A binder for this site has to handle two kinds of chemistry at once. The target, a thioredoxin domain-containing protein from Betaproteobacteria, presents loops rich in acidic side chains, interspersed with isoleucines and aromatic rings. Carboxylates are costly to bury without a partner, while the nonpolar groups beside them offer surface to cover. The binder here is a nanobody. Every structure and outcome below is computed, reflecting how a model rates the interface, and none is measured.

Target sequence: MSNRLMSNLLVACLCAEWCDTCRKYRPDFVALGQEFSQHRFVWIDIEDQGDLVIDIEIENFPTLLVAQGSRLLFAGTMLPHIGHLRRLLQTLDESAVPQVGELSPVELAAFHTLAAQLDRGKA

Starting nanobody: QVQLQESGGGLVQAGGSLRLSCAASGGTISRYVMGWFRQAPGKEREFVAASRRRGGTTYYADSVRGRFTISRDNAKNTVYLEMNSLKPEDTAVYYCAAGRYFYNGRIPEGRVLFWGQGTQVTVSS

Predicted complex (target, then binder):
Amino acid sequence: MSNRLMSNLLVACLCAEWCDTCRKYRPDFVALGQEFSQHRFVWIDIEDQGDLVIDIEIENFPTLLVAQGSRLLFAGTMLPHIGHLRRLLQTLDESAVPQVGELSPVELAAFHTLAAQLDRGKA
Amino acid sequence: QVQLQESGGGLVQAGGSLRLSCAASGGTISRYVMGWFRQAPGKEREFVAASRRRGGTTYYADSVRGRFTISRDNAKNTVYLEMNSLKPEDTAVYYCAAGRYFYNGRIPEGRVLFWGQGTQVTVSS
Repeated sequence: MSNRLMSNLLVACLCAEWCDTCRKYRPDFVALGQEFSQHRFVWIDIEDQGDLVIDIEIENFPTLLVAQGSRLLFAGTMLPHIGHLRRLLQTLDESAVPQVGELSPVELAAFHTLAAQLDRGKA
Repeated sequence: QVQLQESGGGLVQAGGSLRLSCAASGGTISRYVMGWFRQAPGKEREFVAASRRRGGTTYYADSVRGRFTISRDNAKNTVYLEMNSLKPEDTAVYYCAAGRYFYNGRIPEGRVLFWGQGTQVTVSS
């Protein structure tokens, strides 16, 4: 298990500054990014960066995207306790089945587009 | 600027039905989550129902689930609220609302982008 940790994942959190849950989650998200420095953690405020996420229909906060290049590994709402994201990152491997729930093809395409846009911004 | 105009309100007997419409202009509803709120005299405005931008999953307040149905027609730029089995406690001004996203299964009232002017629904006993 330990030798299966991935590297160079994109980990994006979609949240809103007005939301107390988001304000409490952000410090934990930043700290987790320091713990998993092999990954790129990105915080997105959906009102400040609305054009970037305009096609993603947010149903609750936080909404997470975990991707390896163009491959989605997780997309959707996550409970606002950082341990859930930590556990996800600790258990992902190269053979992991993507956790995208019941997202429609259109919803999946929106997350793919976001992942691609964030990847280009890194380059 | 999106403008929302409700219609279809009126007086109806308990157990009856009404269909509200919300016509949008100045923008397309396909870019918004759309919903309905209501405000009874002396009460705070409360969430009633909401529809995702592309349709599909809908959300309802517990007090109306099973009796009310929200739908949207993006081609007609219109949202509907079909209200069945109406009760006197459904008496309220009904407001159409447009928002950007959901939070906890509803459109957050403080983050509604555009409100309609409201339409009165009165349910007599």

Numbering runs sequentially along each chain, without an antibody scheme. Each mutant is built on the current lead and compared with it, beginning with the starting nanobody.

## Mutant 1: R111Y

The binder's Arg111, in CDR3, lies against the target's Trp18 and forms a salt bridge with its Glu47. R111Y substitutes a neutral aromatic ring.

This is predicted to weaken binding sharply, and the model cannot place the nanobody reliably. Tyrosine could in principle stack on tryptophan, but it probably cannot make up for the lost charge pair.

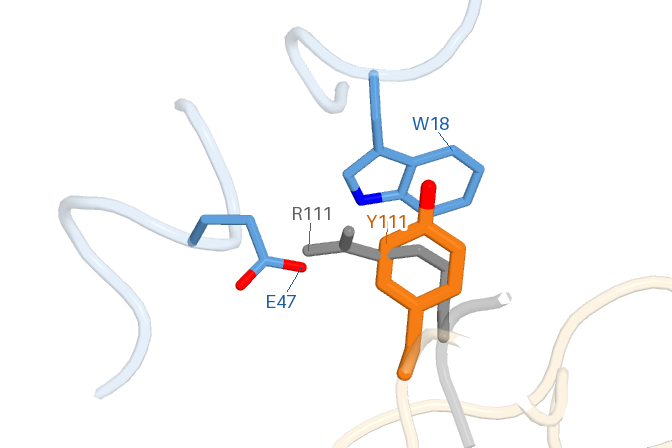
R111Y beside the target's Trp18 and Glu47, with the old side chain in gray, the new one in orange and target residues in blue. Only one of the repeated predictions is pictured each time, with dashes for its possible hydrogen bonds; the text follows the consensus of the predictions, so the two can differ.

## Mutant 2: R52H

In CDR2, the binder's Arg52 rests on the target's Glu57 and makes salt bridges with Glu57, Glu59 and Glu107. R52H introduces a shorter, mostly uncharged side chain.

Predicted binding falls steeply, with no dependable pose. Histidine may take up space among these carboxylates without compensating their charge.

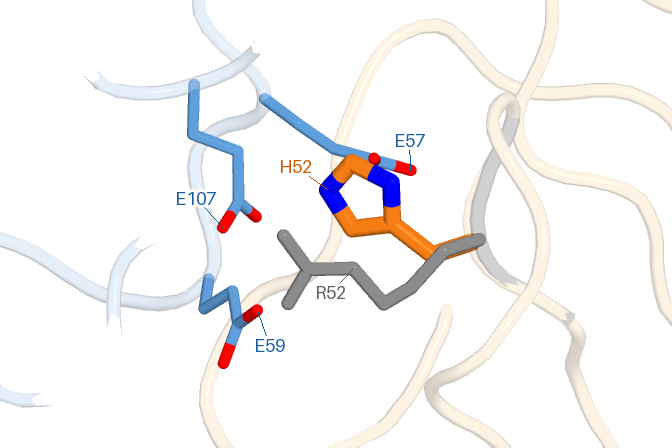
R52H laid onto the earlier design's pose, with the target's Glu57, Glu59 and Glu107.

## Mutant 3: R111L

R111L puts a purely nonpolar side chain where the binder's arginine meets the target's Trp18 and Glu47.

The mutation is predicted to weaken binding greatly and leaves the docking uncertain. Leucine offers nothing to a carboxylate, which again suggests that the salt bridge matters.

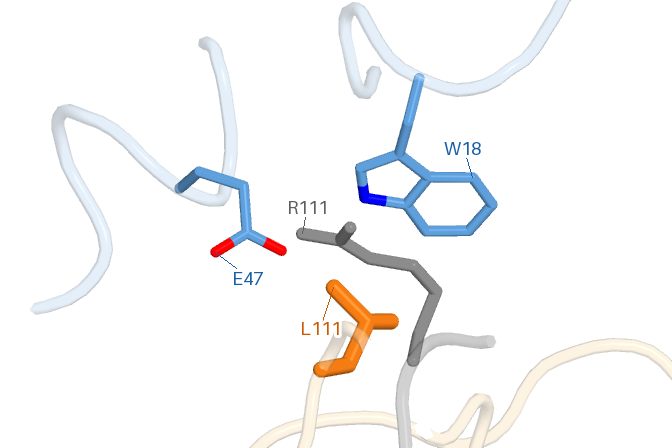
R111L with the target's Trp18 and Glu47.

## Mutant 4: R52G

R52G removes the binder's side chain altogether, along with its salt bridges to the target's Glu57, Glu59 and Glu107.

It is predicted to strengthen binding and becomes the current lead. Gly52 only grazes Glu57, but new contacts appear elsewhere: the binder's Arg31, in CDR1, meets the target's Ile54, and the binder's Phe102 reaches Glu57. Extra room or backbone freedom may let the loops settle more closely, a benefit histidine would not provide. Salt bridges on a protein surface can be worth less than they look, because both partners must give up water.

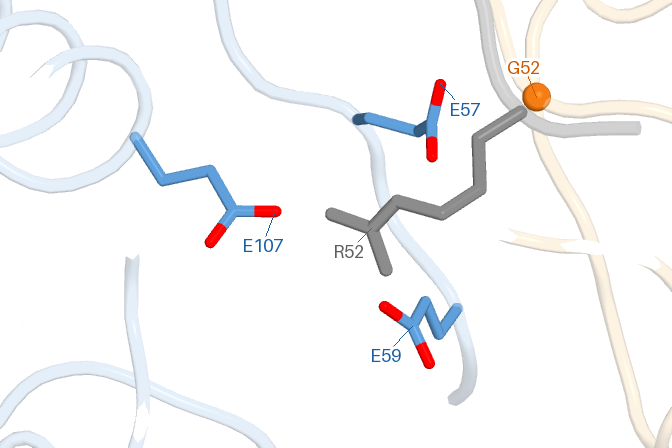
R52G with the target's Glu57, Glu59 and Glu107.

## Mutant 5: G52S

The lead's Gly52 makes only glancing contact with the target's Glu57. G52S adds a small side chain with a hydroxyl.

The predicted result is much weaker binding, without a trustworthy pose. The contacts do not explain this. Perhaps any side chain here hinders the closer fit, and arginine offsets part of that cost through its charge.

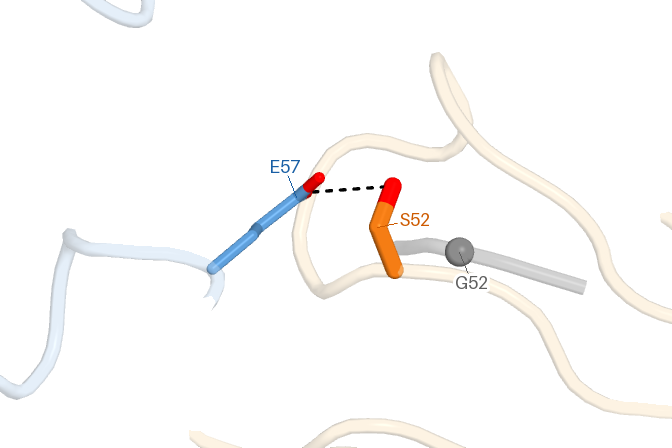
G52S next to the target's Glu57.

## Mutant 6: N104D

The binder's Asn104, in CDR3, hydrogen-bonds to the target's Asn60 through both backbone and side chain. N104D keeps the shape but turns the amide into a carboxylate.

Binding is predicted to weaken substantially. The bonds to Asn60 disappear, and Asp104 merely brushes the target's Glu59. Losing a hydrogen-bond donor and gaining negative charge beside an acidic loop probably both hurt.

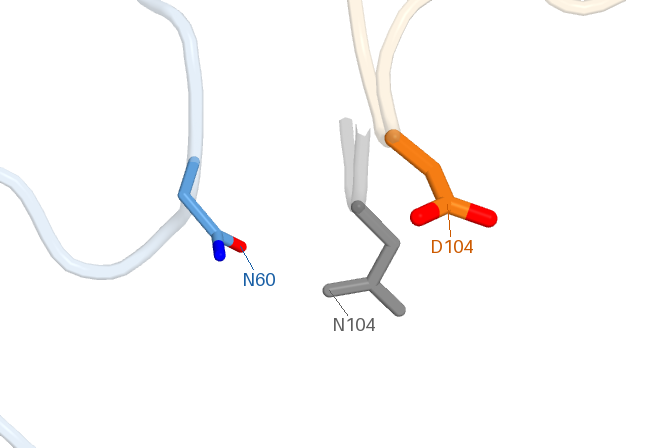
N104D with the target's Asn60.

## Mutant 7: R54Y and Y101W

R54Y changes a CDR2 residue that contacts the target's Val106. Y101W enlarges a CDR3 tyrosine that hydrogen-bonds to the target's Trp18 and Glu47 and nestles among Trp18, Ile46, Glu47, Ile58 and Phe61.

Together they are predicted to weaken binding severely. The binder's Tyr54 still touches Val106, but Trp101 keeps only Ile46 and Ile58 and loses the hydrogen bonds. That suggests a poor fit for the larger ring, although neither mutation is tested alone.

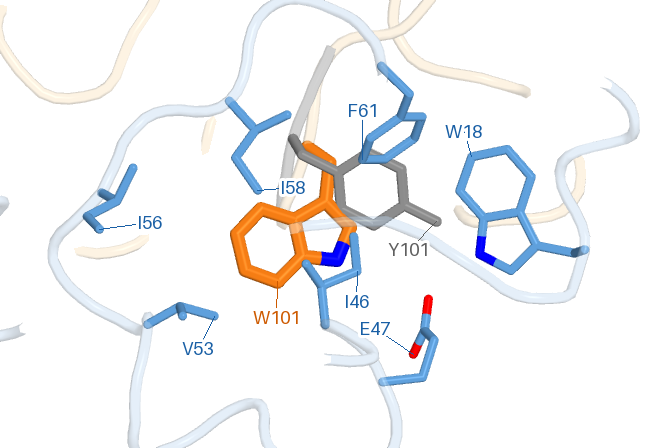
Y101W among the target's Trp18, Ile46, Glu47, Val53, Ile56, Ile58 and Phe61.

## Mutant 8: Y103R

In the current lead, Tyr103 of CDR3 sits against the target's Trp18, Cys19, Asn60 and Phe61. Y103R trades its ring for a flexible, positive side chain.

The model predicts far weaker binding and finds no convincing pose. Although the site is acidic overall, this patch is uncharged and probably prefers a ring.

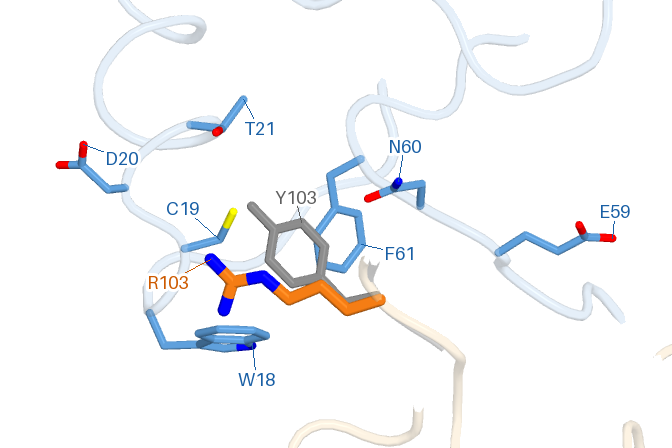
Y103R laid onto the earlier design's pose, with the target's Trp18, Cys19, Asp20, Thr21, Glu59, Asn60 and Phe61.

## Mutant 9: Y103D and R111D

Y103D replaces the binder's ring beside the target's Trp18, Cys19, Asn60 and Phe61. R111D reverses the charge that pairs with the target's Glu47, next to Trp18.

This pair is predicted to weaken binding drastically, and the complex is no longer well defined. Lost packing and repulsion from Glu47 are both plausible causes, but their shares cannot be separated.

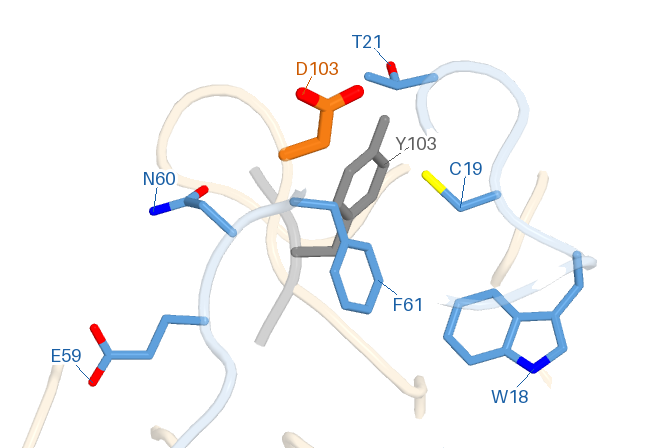
Y103D with the target's Trp18, Cys19, Thr21, Glu59, Asn60 and Phe61.

## Mutant 10: F102L and N104L

The binder's Phe102, in CDR3, covers the target's Glu57 and Glu59, and its main chain hydrogen-bonds to that of Ile58. Asn104 bonds to the target's Asn60. F102L and N104L make both leucine.

A large loss of binding is predicted, with no settled pose. Leucine lacks both the flat face of phenylalanine and the amide of asparagine, so either change could be responsible.

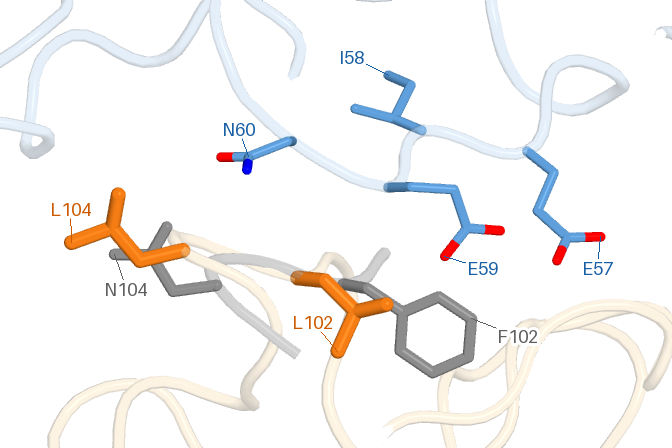
F102L and N104L with the target's Glu57, Ile58, Glu59 and Asn60.

## Mutant 11: Y103I

Y103I offers a branched aliphatic side chain to the target's Trp18, Cys19, Asn60 and Phe61, in place of the binder's tyrosine.

Modelled binding is much weaker, and the placement is unreliable. Hydrophobicity alone seems insufficient, perhaps because isoleucine lacks the ring's reach and flatness.

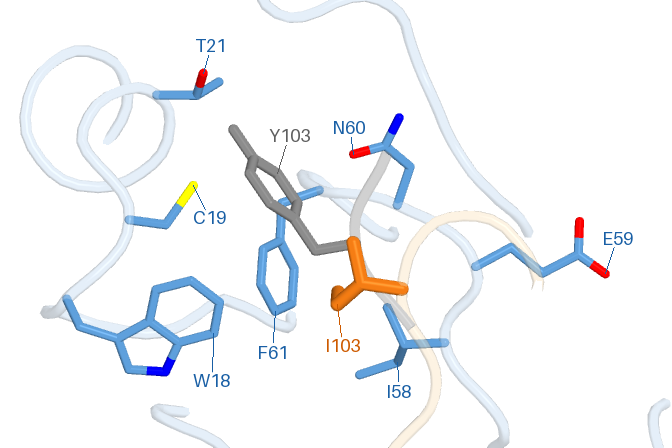
Y103I with the target's Trp18, Cys19, Thr21, Ile58, Glu59, Asn60 and Phe61.

## Mutant 12: F102S

F102S shrinks the binder residue that lies across the target's Glu57 and Glu59 and pairs backbones with Ile58.

The change is predicted to weaken binding heavily, and no clear pose emerges. Serine retains the main-chain atoms for that hydrogen bond, so the ring probably contributes by covering the glutamates' carbon chains or by holding the loop in position.

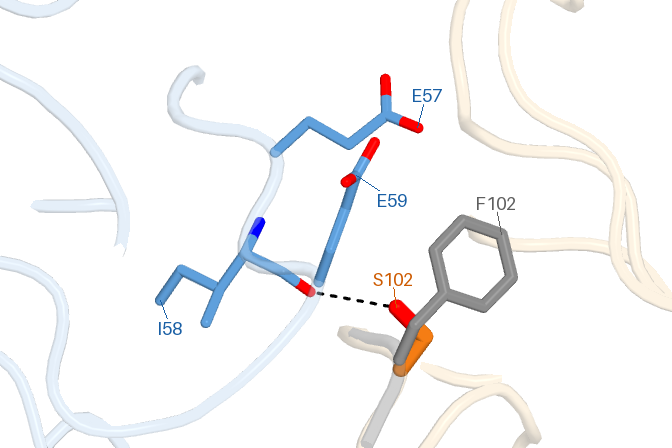
F102S with the target's Glu57, Ile58 and Glu59.

## Mutant 13: Y103W

Y103W keeps an aromatic binder residue against the target's Trp18, Cys19, Asn60 and Phe61, but makes it larger.

This too is predicted to weaken binding greatly, leaving the pose in doubt. Together with the arginine and isoleucine results, it suggests that the patch is selective for tyrosine's particular size and shape.

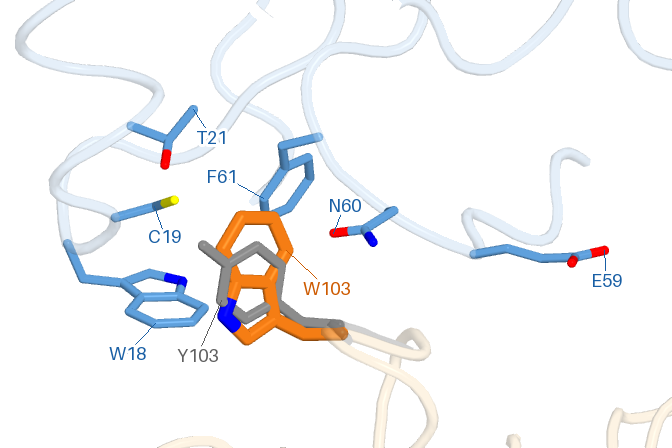
Y103W laid onto the earlier design's pose, with the target's Trp18, Cys19, Thr21, Glu59, Asn60 and Phe61.

## Mutant 14: R111I

R111I shortens and neutralizes the binder side chain that leans on the target's Trp18 and pairs with Glu47.

Predicted binding drops a long way. Ile111 hardly reaches either residue. Like tyrosine and leucine, it cannot form the salt bridge, so arginine's combination of length and charge is the likely requirement.

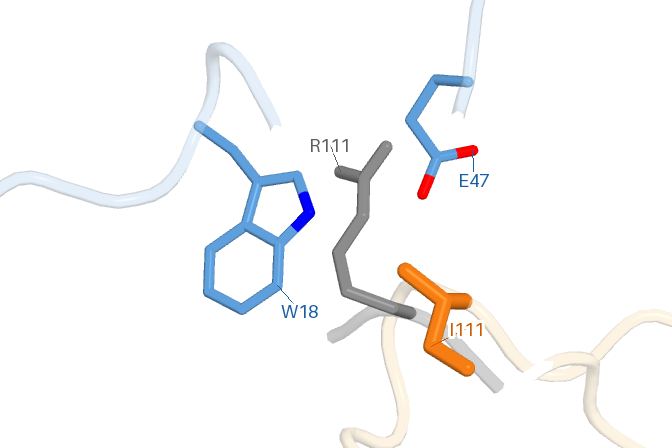
R111I with the target's Trp18 and Glu47.

## Mutant 15: R53K

The binder's Arg53, in CDR2, hydrogen-bonds to the backbone of the target's Ile54, rests against Asp55, and uses its own backbone to bond to Glu57. R53K keeps the charge in a smaller head group.

The swap is predicted to strengthen binding, and this mutant takes over as the current lead. Lys53 gives up the Asp55 contact but bonds to the backbones of both Ile54 and Ile56, while keeping the link to Glu57. The binder's Arg54 also gains a hydrogen bond to the backbone of Asp55. A compact ammonium group probably fits among these carbonyls better than a broad guanidinium.

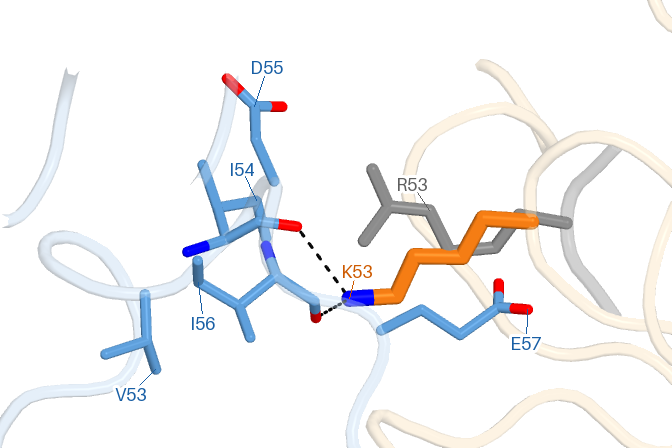
R53K with the target's Val53, Ile54, Asp55, Ile56 and Glu57.

## Mutant 16: T57I and R100L

T57I replaces a CDR2 threonine that hydrogen-bonds to the target's Glu57. R100L replaces a CDR3 arginine that only skims the target's Ile46.

The combination is predicted to strengthen binding and is carried forward as the current lead. The binder's Ile57 lies against the target's Glu57 and Glu59, Leu100 contacts Glu47, and Lys53 now also rests on Glu57. Glutamate has a nonpolar stem, and covering it may outweigh the lost hydrogen bond. Neither mutation can be credited separately.

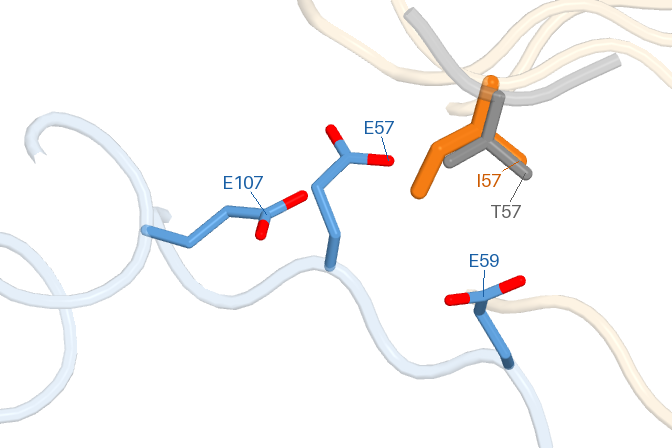
T57I with the target's Glu57, Glu59 and Glu107.

## Mutant 17: Y103E

Y103E places a carboxylate where the binder's tyrosine meets the target's Trp18, Cys19, Asn60 and Phe61.

It is predicted to weaken binding by a wide margin. Glu103 retains only the Trp18 contact, and a new backbone hydrogen bond from the binder's Arg54 to the target's Glu57 does not compensate. As with the other replacements here, losing tyrosine's fit is the likely cause, perhaps worsened by the negative charge.

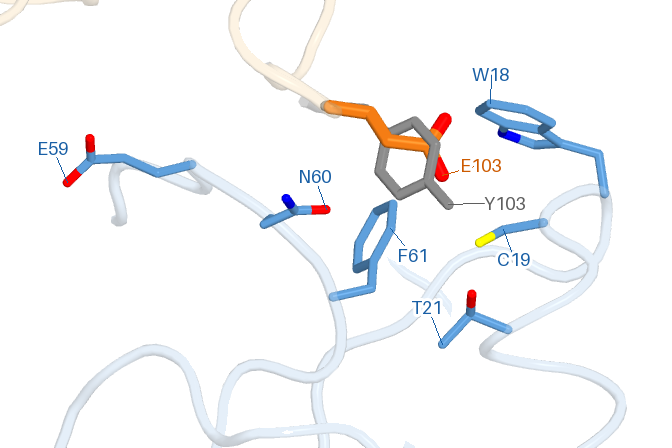
Y103E with the target's Trp18, Cys19, Thr21, Glu59, Asn60 and Phe61.

## What this target wants from a binder

The best design overall is mutant 16, which carries R52G, R53K, T57I and R100L. Its interface is modelled with confidence, and it is predicted to bind far more strongly than the starting nanobody.

Final sequence: QVQLQESGGGLVQAGGSLRLSCAASGGTISRYVMGWFRQAPGKEREFVAASGKRGGITYYADSVRGRFTISRDNAKNTVYLEMNSLKPEDTAVYYCAAGLYFYNGRIPEGRVLFWGQGTQVTVSS

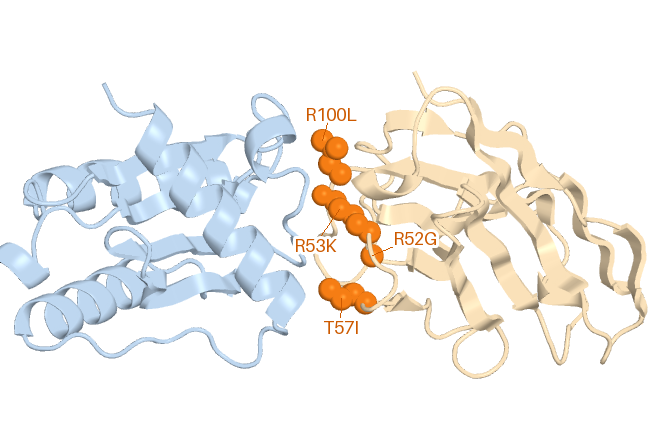
The final complex, with the target in pale blue, the binder in pale orange and side chains that differ from the start as orange spheres.

The predictions favor keeping the core of the binder's CDR3 intact. That means tyrosine at 103 against the target's Trp18, Cys19, Asn60 and Phe61, phenylalanine at 102 along the acidic loop, asparagine at 104 for Asn60, and arginine at 111 for Trp18 and Glu47. The binder's Tyr101 also makes extensive polar and nonpolar contacts, though it is changed only alongside another mutation.

In CDR2, they favor glycine at 52 and lysine at 53, where it can reach the target's backbone carbonyls. Isoleucine at 57 and leucine at 100 are favored as a pair, both lying against target glutamates.

The predictions argue against adding acidic residues to CDR3, enlarging its tyrosines, removing the ring at 102 or the charge at 111, and putting serine or histidine at 52. Despite the target's acidity, positive charge appears useful only where it fits, so the binder's Arg111 is worth keeping while its Arg52 is better removed.